# A nanobody against TreP, replacement by replacement

Target, TreP (possibly one domain of the protein): MKFIKTIENLLTKAEQKGQAILNGRMNLGWGIFSDLQEKYAIEIDGNKLVMRHWGTQTIEIDLGMKEIVSYYGESNSDRDSLNTLVYCLGIAPNFRYLPSKDLFIYEN

Starting nanobody, numbered sequentially along the chain: QVQLVESGGGLVQVGGSLRLSCVVSGSISSVNIMGWYRQAPGKRREMVADILFIGIPSYAGSVKGRFTISRDNAKKTSYLQMNNVKPEDTGVYYCRLRSSGDYWGQGTQVTVSS

Here is the predicted structure of the unmutated complex.
């Protein structure tokens, strides 16, 4: 699984402390990078898990029901990080990203 | 090597109780799902219960309210407490560990006698 080390570290810390953040620098193009900022975040509050990518919420999960409440993605990285996350939580890794159709979906 | 060993299976009377244990040996990620599955003769293996590393359990509808899954992370062990057992609970019970890998135990027989 891509992202497995990143997701496991975030989940471990979020379980212990309620949230976990991995910082990074966004590639702005032409060899230019942003200042250090939140790249990935996971928050756990009871049965509710939320993940963010560059500050944007990409998923909410009900951990007890093992249900994806909502999702948002626009990249291969979103597909891969969300599939790794849901796999770790016992949910099928069925996110698909079809850029030619401008489509990011979860196939039930 | 990761290994899973079930114990606690056997013969139990209808309405009785039984406790299954699964001990994991070897090196595993702390981010994992421990679970119990069962297979009756002629049927597909089905999920009974699982429990996330954060202690949140899930149950098949047929066992909810009667079975309880728990885990002891220090002992790397999961438990399935089976109460008020029914004839349809008869089968081979397998423990499962999901992490970066997917591991299964050898199974333990549970037989519910009427």

Every structure and binding outcome here is a computed prediction, and none has been measured in the laboratory.

## The CDR2 loop

Q: The starting design is the first incumbent, or best design so far. Its Phe53 rests against the target's Leu11 and Glu15. How does predicted binding shift, if at all, with Phe53→His?

A: It shifts sharply downward, and the variant cannot be placed reliably on the target. Histidine is smaller and more polar than phenylalanine, so it probably covers this patch of helix less well.

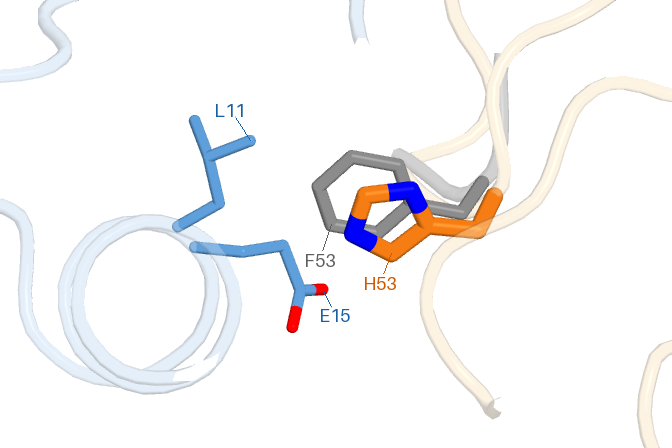
Phe53→His near the target's Leu11 and Glu15, with the old side chain gray, the new one orange and target residues blue. Throughout, dashed lines are the polar contacts of just the one model drawn; only those that persist from model to model count as bonds in the text.

Q: The binder's Ser58 hydrogen-bonds to the backbone of the target's Gly64. Is the binder predicted to bind better with Ser58→Asp?

A: No, much worse, and no trustworthy complex emerges. Serine's hydroxyl can donate a hydrogen bond, whereas a charged aspartate cannot and may be repelled by nearby backbone oxygens.

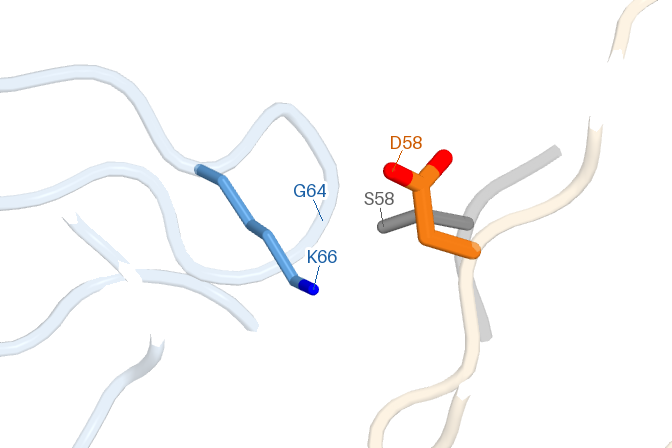
Ser58→Asp beside the target's Gly64 and Lys66.

Q: The binder's Ile56 lies against the target's Asn47 and Leu63, while its Ser100, in CDR3, only grazes the target's Ile4 and Glu8. Do Ile56→Gly and Ser100→Asp together bring stronger predicted binding than the incumbent's?

A: No, predicted binding weakens greatly, and the docking becomes uncertain. Glycine removes a hydrophobic side chain, and aspartate puts negative charge near the target's Glu8. Either could be responsible.

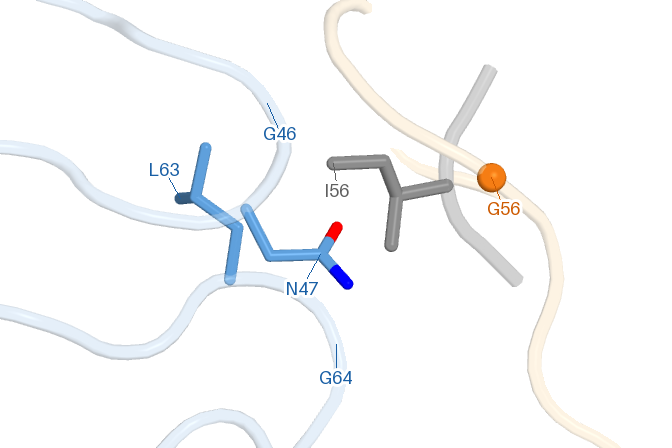
Ile56→Gly among the target's Gly46, Asn47, Leu63 and Gly64.

## Contacts from CDR1 and CDR2

Q: Val31, in the binder's CDR1, nestles among the target's Glu8, Leu11 and Cys88. Which way, if any, does Val31→Lys move predicted binding?

A: Far downward, with no dependable binding geometry. Lysine might pair with a glutamate, but this spot seems to suit a compact nonpolar group better than a long, charged one.

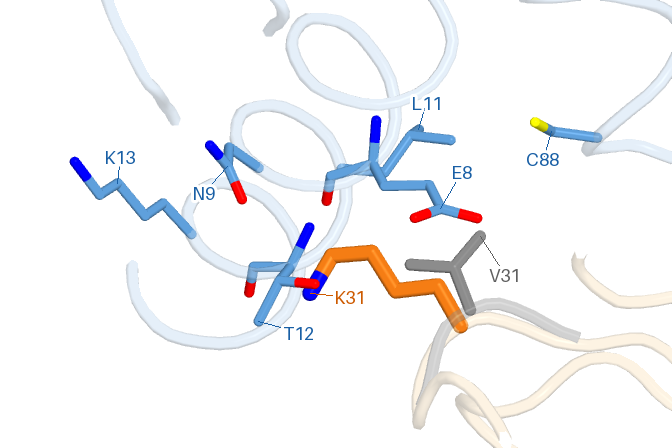
Val31→Lys laid onto the incumbent's pose, near the target's Glu8, Leu11, Thr12 and Cys88.

Q: The binder's Leu52 touches the target's Leu63 and Leu89. Does the modelled binder hold its target better with Leu52→Lys?

A: No, far worse, and its position on the target is left in doubt. Three leucines form a small hydrophobic cluster, where burying a charge is likely to be costly.

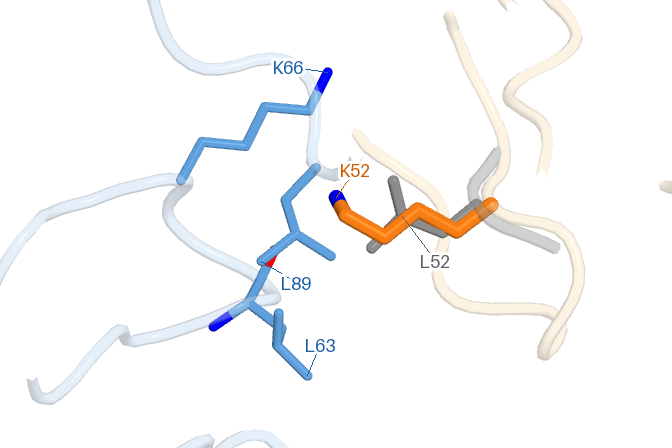
Leu52→Lys laid onto the incumbent's pose, beside the target's Leu63, Lys66 and Leu89.

Q: The binder's Ser58 still bonds to the backbone of the target's Gly64. Does Ser58→Pro strengthen computed binding?

A: No, computed binding weakens severely, and no convincing complex forms. Like aspartate, proline has no hydroxyl to donate a hydrogen bond, and its ring may also distort the binder's backbone.

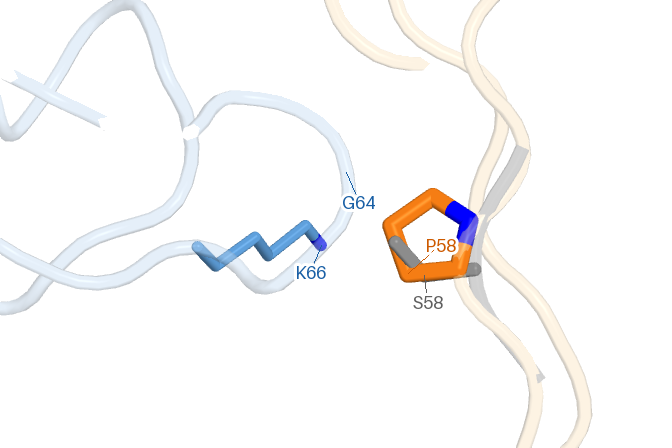
Ser58→Pro laid onto the incumbent's pose, near the target's Gly64 and Lys66.

## CDR3 and accompanying positions

Q: The binder's Ile33 contacts the target's Leu89, and its Ser100 skims the target's Ile4 and Glu8. How does predicted binding respond to Ile33→Val with Ser100→Arg?

A: It shifts upward, and this variant becomes the incumbent. Val33 keeps the Leu89 contact, while Arg100 lies against Ile4 and Glu8 and forms a salt bridge with Glu8. The binder's Arg98 loses a hydrogen bond to the backbone of the target's Tyr87. Arginine's reach and charge offer a plausible explanation for the gain, but this variant cannot separate the two replacements.

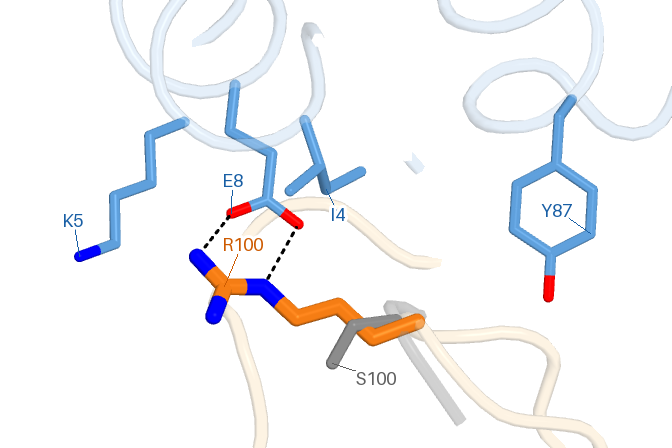
Ser100→Arg near the target's Ile4, Lys5, Glu8 and Tyr87.

Q: The binder's Asp50 forms a salt bridge with the target's Lys66, and its Ser99 brushes the target's Tyr87. Is binding expected to be better with Asp50→Glu and Ser99→Arg?

A: No, much worse, with no reliable placement. Glutamate keeps the charge but may be too long for the salt bridge, and arginine may crowd the space by Tyr87. The loss cannot be assigned to either alone.

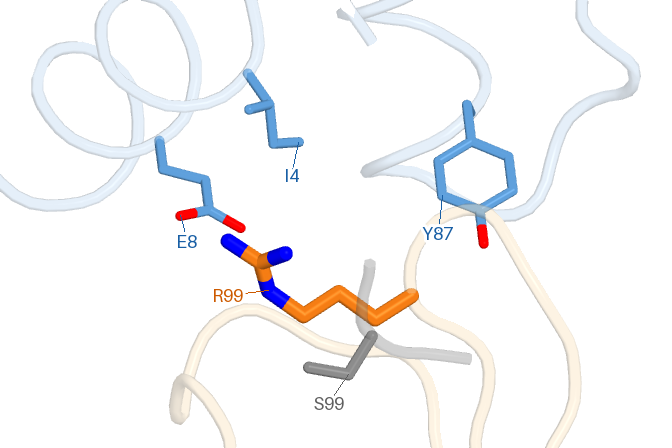
Ser99→Arg laid onto the incumbent's pose, near the target's Ile4, Glu8 and Tyr87.

Q: The backbone of the binder's Gly101 hydrogen-bonds to the target's Tyr87. Does Gly101→Asp give stronger predicted binding than the incumbent's?

A: No, predicted binding weakens. Asp101 makes only glancing contact with Tyr87, and the binder's Val31, Phe53 and Ile56 lose touch with the target's Leu11, Glu15 and Asn47, respectively. Adding a side chain here may reshape CDR3 and tilt the whole binder.

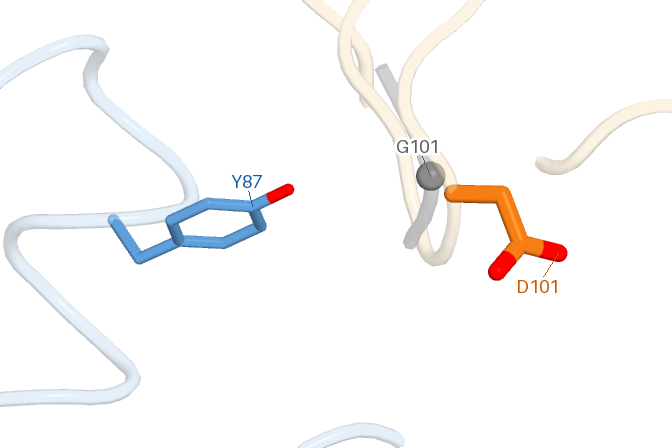
Gly101→Asp beside the target's Tyr87.

## Along the target's helix from Ile4 to Glu15

Q: The binder's Val31 sits against the target's Glu8, Leu11 and Cys88. What shift, if any, does Val31→His cause in modelled binding?

A: A steep downward one, leaving no credible arrangement of the two proteins. Histidine, like lysine, is larger and more polar than valine, which again suggests a tight, mostly nonpolar site.

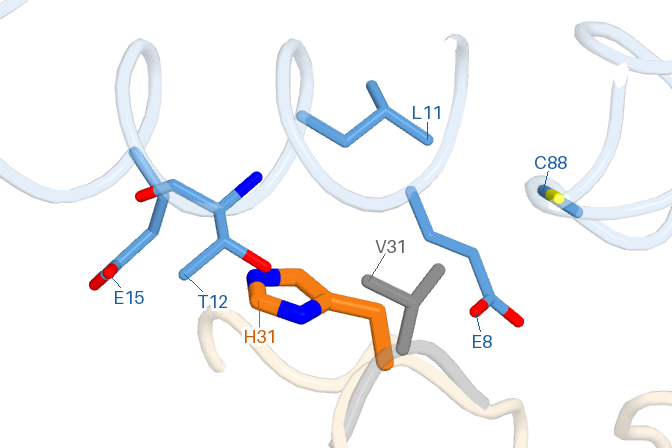
Val31→His laid onto the incumbent's pose, among the target's Glu8, Leu11, Thr12, Glu15 and Cys88.

Q: Ile54, in the binder's CDR2, leans on the target's Glu15. Is the binder predicted to bind better with Ile54→Met?

A: Yes, better, and Met54 joins Val33 and Arg100 in the incumbent. It touches the same Glu15, while the binder's Ile56 loses contact with the target's Asn47. These contacts do not explain the gain, though a flexible, unbranched side chain may settle more easily here.

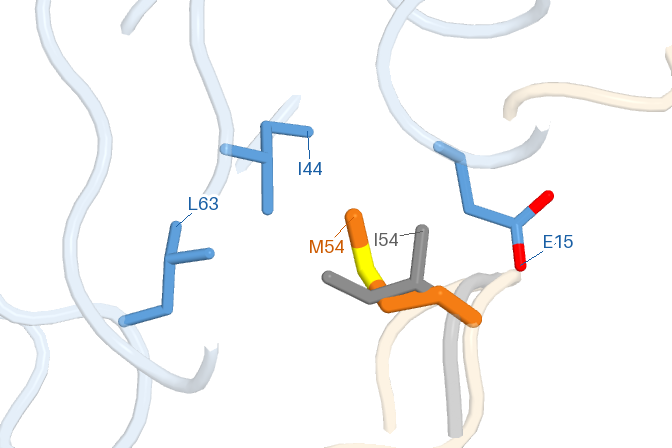
Ile54→Met near the target's Glu15, Ile44 and Leu63.

Q: The binder's Arg100 lies along the target's Ile4 and Glu8 and pairs with Glu8's charge. Does Arg100→Ser, the starting residue, strengthen predicted binding?

A: No, predicted binding weakens. Ser100 loses those contacts and just brushes the target's Tyr87. Because Val33 stays in place, this variant shows that arginine contributes in its own right, probably through both its salt bridge and its packing.

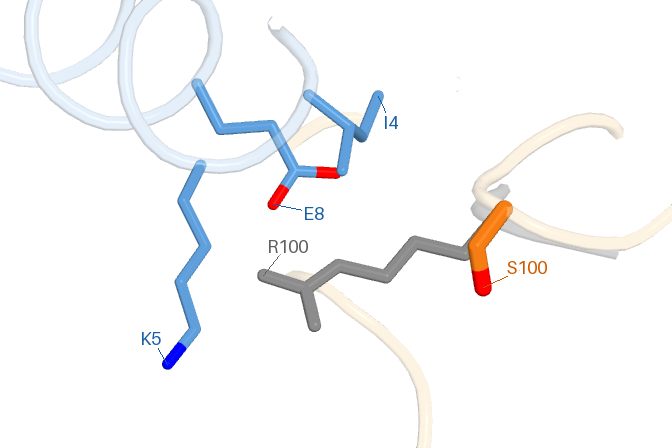
Arg100→Ser near the target's Ile4, Lys5 and Glu8.

Q: The binder's Phe53 covers the target's Leu11 and Glu15. How does computed binding change, if at all, with Phe53→Gln?

A: It drops a long way. Gln53 leaves Leu11 and scarcely reaches Glu15, and the binder's Arg100 no longer packs against the target's Glu8. The binder's Met54 gains contact with the target's Ile44, and its Arg98 hydrogen-bonds to the backbone of the target's Gly90. Apparently neither makes up for the missing ring.

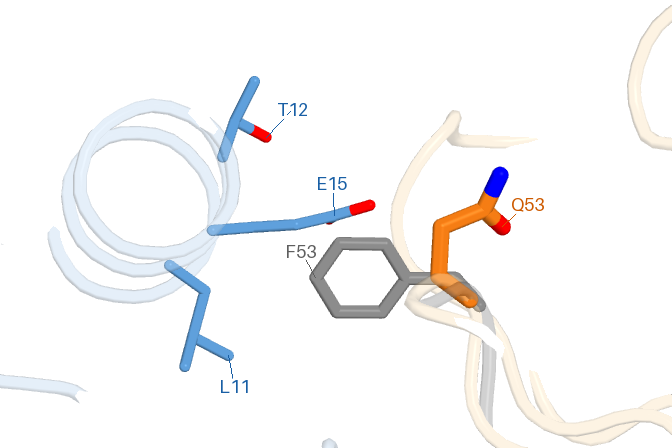
Phe53→Gln beside the target's Leu11, Thr12 and Glu15.

## Around the target's Tyr87 to Gly90

Q: The binder's Leu52 meets the target's Leu63 and Leu89. Is binding expected to be better with Leu52→Phe?

A: No, far worse, and the complex cannot be modelled with confidence. Phenylalanine is hydrophobic too, so the cluster seems to require leucine's size and shape as well as its nonpolar character.

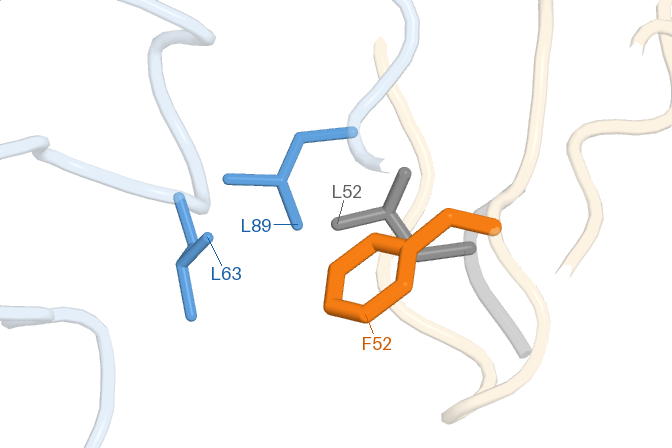
Leu52→Phe beside the target's Leu63 and Leu89.

Q: In the incumbent, Arg98 rests on the target's Gly90. Does Arg98→Gln bring about stronger predicted binding?

A: Yes, stronger binding is predicted, and Gln98 is carried forward. It lies against the target's Tyr87 and hydrogen-bonds to that residue's backbone, as Arg98 does in the starting design. The shorter, neutral side chain may make this bond more easily with Arg100 nearby.

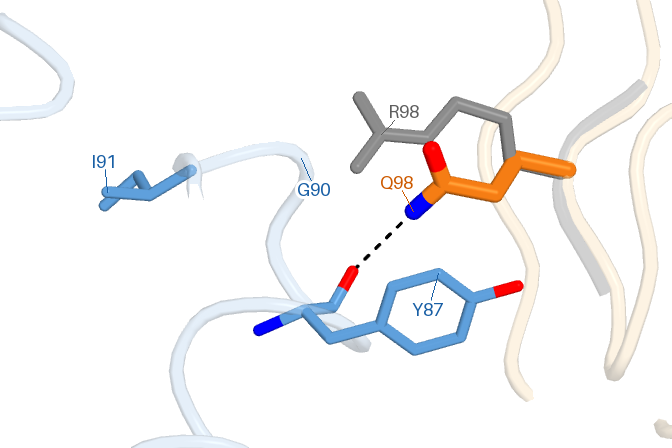
Arg98→Gln near the target's Tyr87, Gly90 and Ile91.

## The target's Ile4, Glu8 and neighbouring surfaces

Q: The binder's Arg100 contacts the target's Ile4 and forms a salt bridge with its Glu8. Which way, if any, does Arg100→Lys shift predicted binding?

A: Sharply downward. Lys100 keeps Ile4 but loses Glu8, and the binder's Gln98 lets go of the target's Tyr87. The binder's Val33 picks up contact with the target's Leu89, and its Ser99 backbone bonds to Tyr87. Positive charge alone appears insufficient, perhaps because reaching Glu8 takes arginine's longer side chain and broad guanidinium tip.

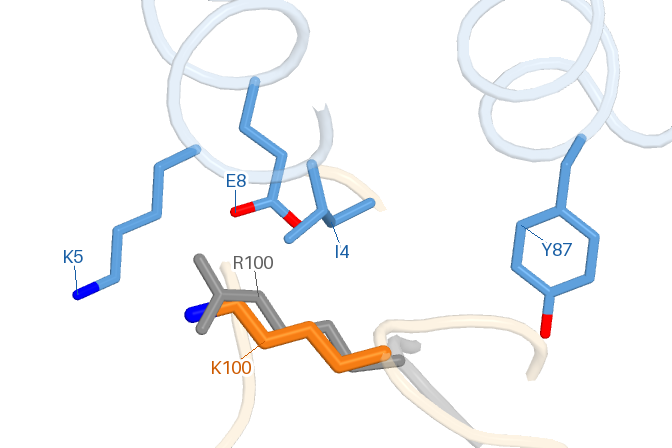
Arg100→Lys near the target's Ile4, Lys5, Glu8 and Tyr87.

Q: With Arg100 still engaging the target's Ile4 and Glu8 in the incumbent, does Arg100→Leu make a better binder in the predictions?

A: No, a much worse one. Leu100 touches Ile4 but has no charge to offer Glu8, and the binder's Ser99 gains a backbone hydrogen bond to the target's Tyr87. As with serine and lysine, losing Glu8 is the likely cost.

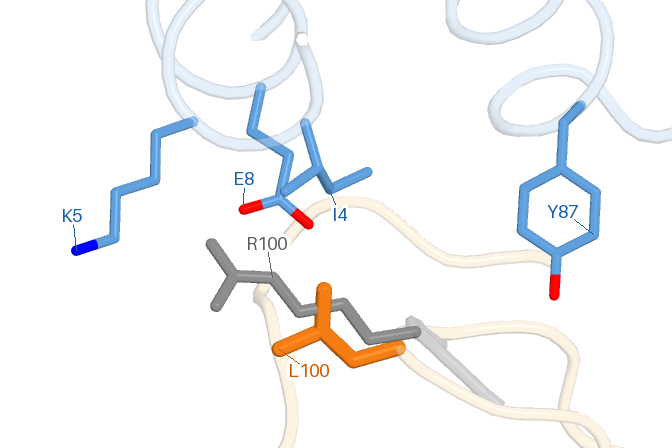
Arg100→Leu beside the target's Ile4, Lys5, Glu8 and Tyr87.

Q: The binder's Leu52 contacts the target's Leu63 and Leu89, and its Arg100 holds the target's Ile4 and Glu8. Do Leu52→Asn and Arg100→Leu together strengthen modelled binding?

A: No, modelled binding weakens greatly. Asn52 hardly reaches Leu89, Leu100 keeps only Ile4, and the binder's Gln98 loses its hydrogen bond to the target's Tyr87. The binder's Val33 and Met54 gain contacts with the target's Gly90 and Leu63, respectively. Arg100→Leu is already very costly alone, so asparagine's share is unknown.

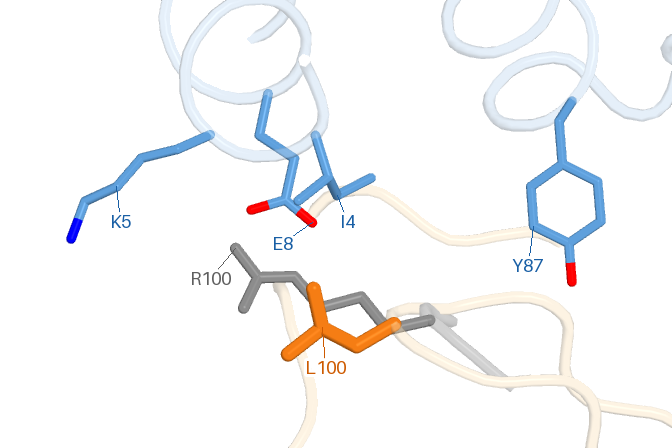
Arg100→Leu in the double variant, near the target's Ile4, Lys5, Glu8 and Tyr87.

Q: The binder's Phe53 lies on the target's Leu11 and Glu15. How does predicted binding shift, if at all, with Phe53→Leu?

A: It falls steeply, and the docking becomes unreliable. Leucine is nonpolar but lacks a broad, flat face. Together with histidine and glutamine, it suggests that this patch needs a ring that is both large and nonpolar.

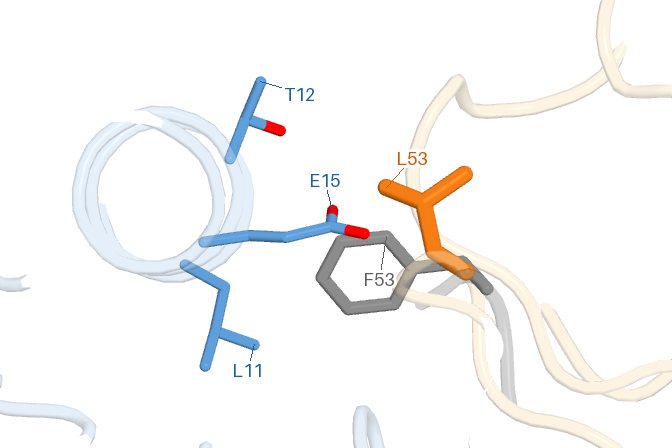
Phe53→Leu near the target's Leu11, Thr12 and Glu15.

## What TreP wants from a binder

The best design overall carries Ile33→Val, Ile54→Met, Arg98→Gln and Ser100→Arg. It is predicted to bind far better than the starting nanobody, with a confidently modelled interface.

Final sequence: QVQLVESGGGLVQVGGSLRLSCVVSGSISSVNVMGWYRQAPGKRREMVADILFMGIPSYAGSVKGRFTISRDNAKKTSYLQMNNVKPEDTGVYYCRLQSRGDYWGQGTQVTVSS

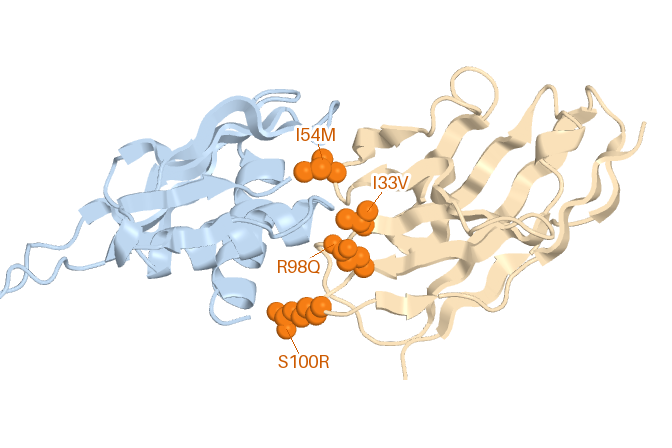
The final complex, with the target pale blue, the binder pale orange and side chains that differ from the start as orange spheres.

The predictions favor a closely fitted hydrophobic centre. The binder's compact Val31 meets the target's Glu8, Leu11 and Cys88, its Leu52 meets Leu63 and Leu89, and its aromatic Phe53 covers Leu11 and Glu15. Beside them, the binder's Ile56 touches the target's Leu63, and methionine is preferred to isoleucine at binder position 54, against the target's Glu15.

Around this centre, the predictions favor precisely placed polar groups. The target's Glu8 takes a salt bridge from the binder's Arg100 and a hydrogen bond from its Ser29, while the target's Lys66 pairs with the binder's Asp50. The target's Tyr87 is held by the binder's Gln98 and the backbone of its Gly101. Serine remains the favored residue at binder position 58, although its bond to the target's Gly64 is not among the final contacts. The separate effects of binder positions 29, 33, 50, 56 and 99 remain untested.

In the binder, the predictions argue against larger, polar residues at 31, charge or extra bulk at 52, aspartate or proline at 58, and aspartate at 101. They also warn against trusting chemical resemblance, since Leu52→Phe, Phe53→Leu and Arg100→Lys each keep a side chain's general character yet cause a large loss of predicted binding.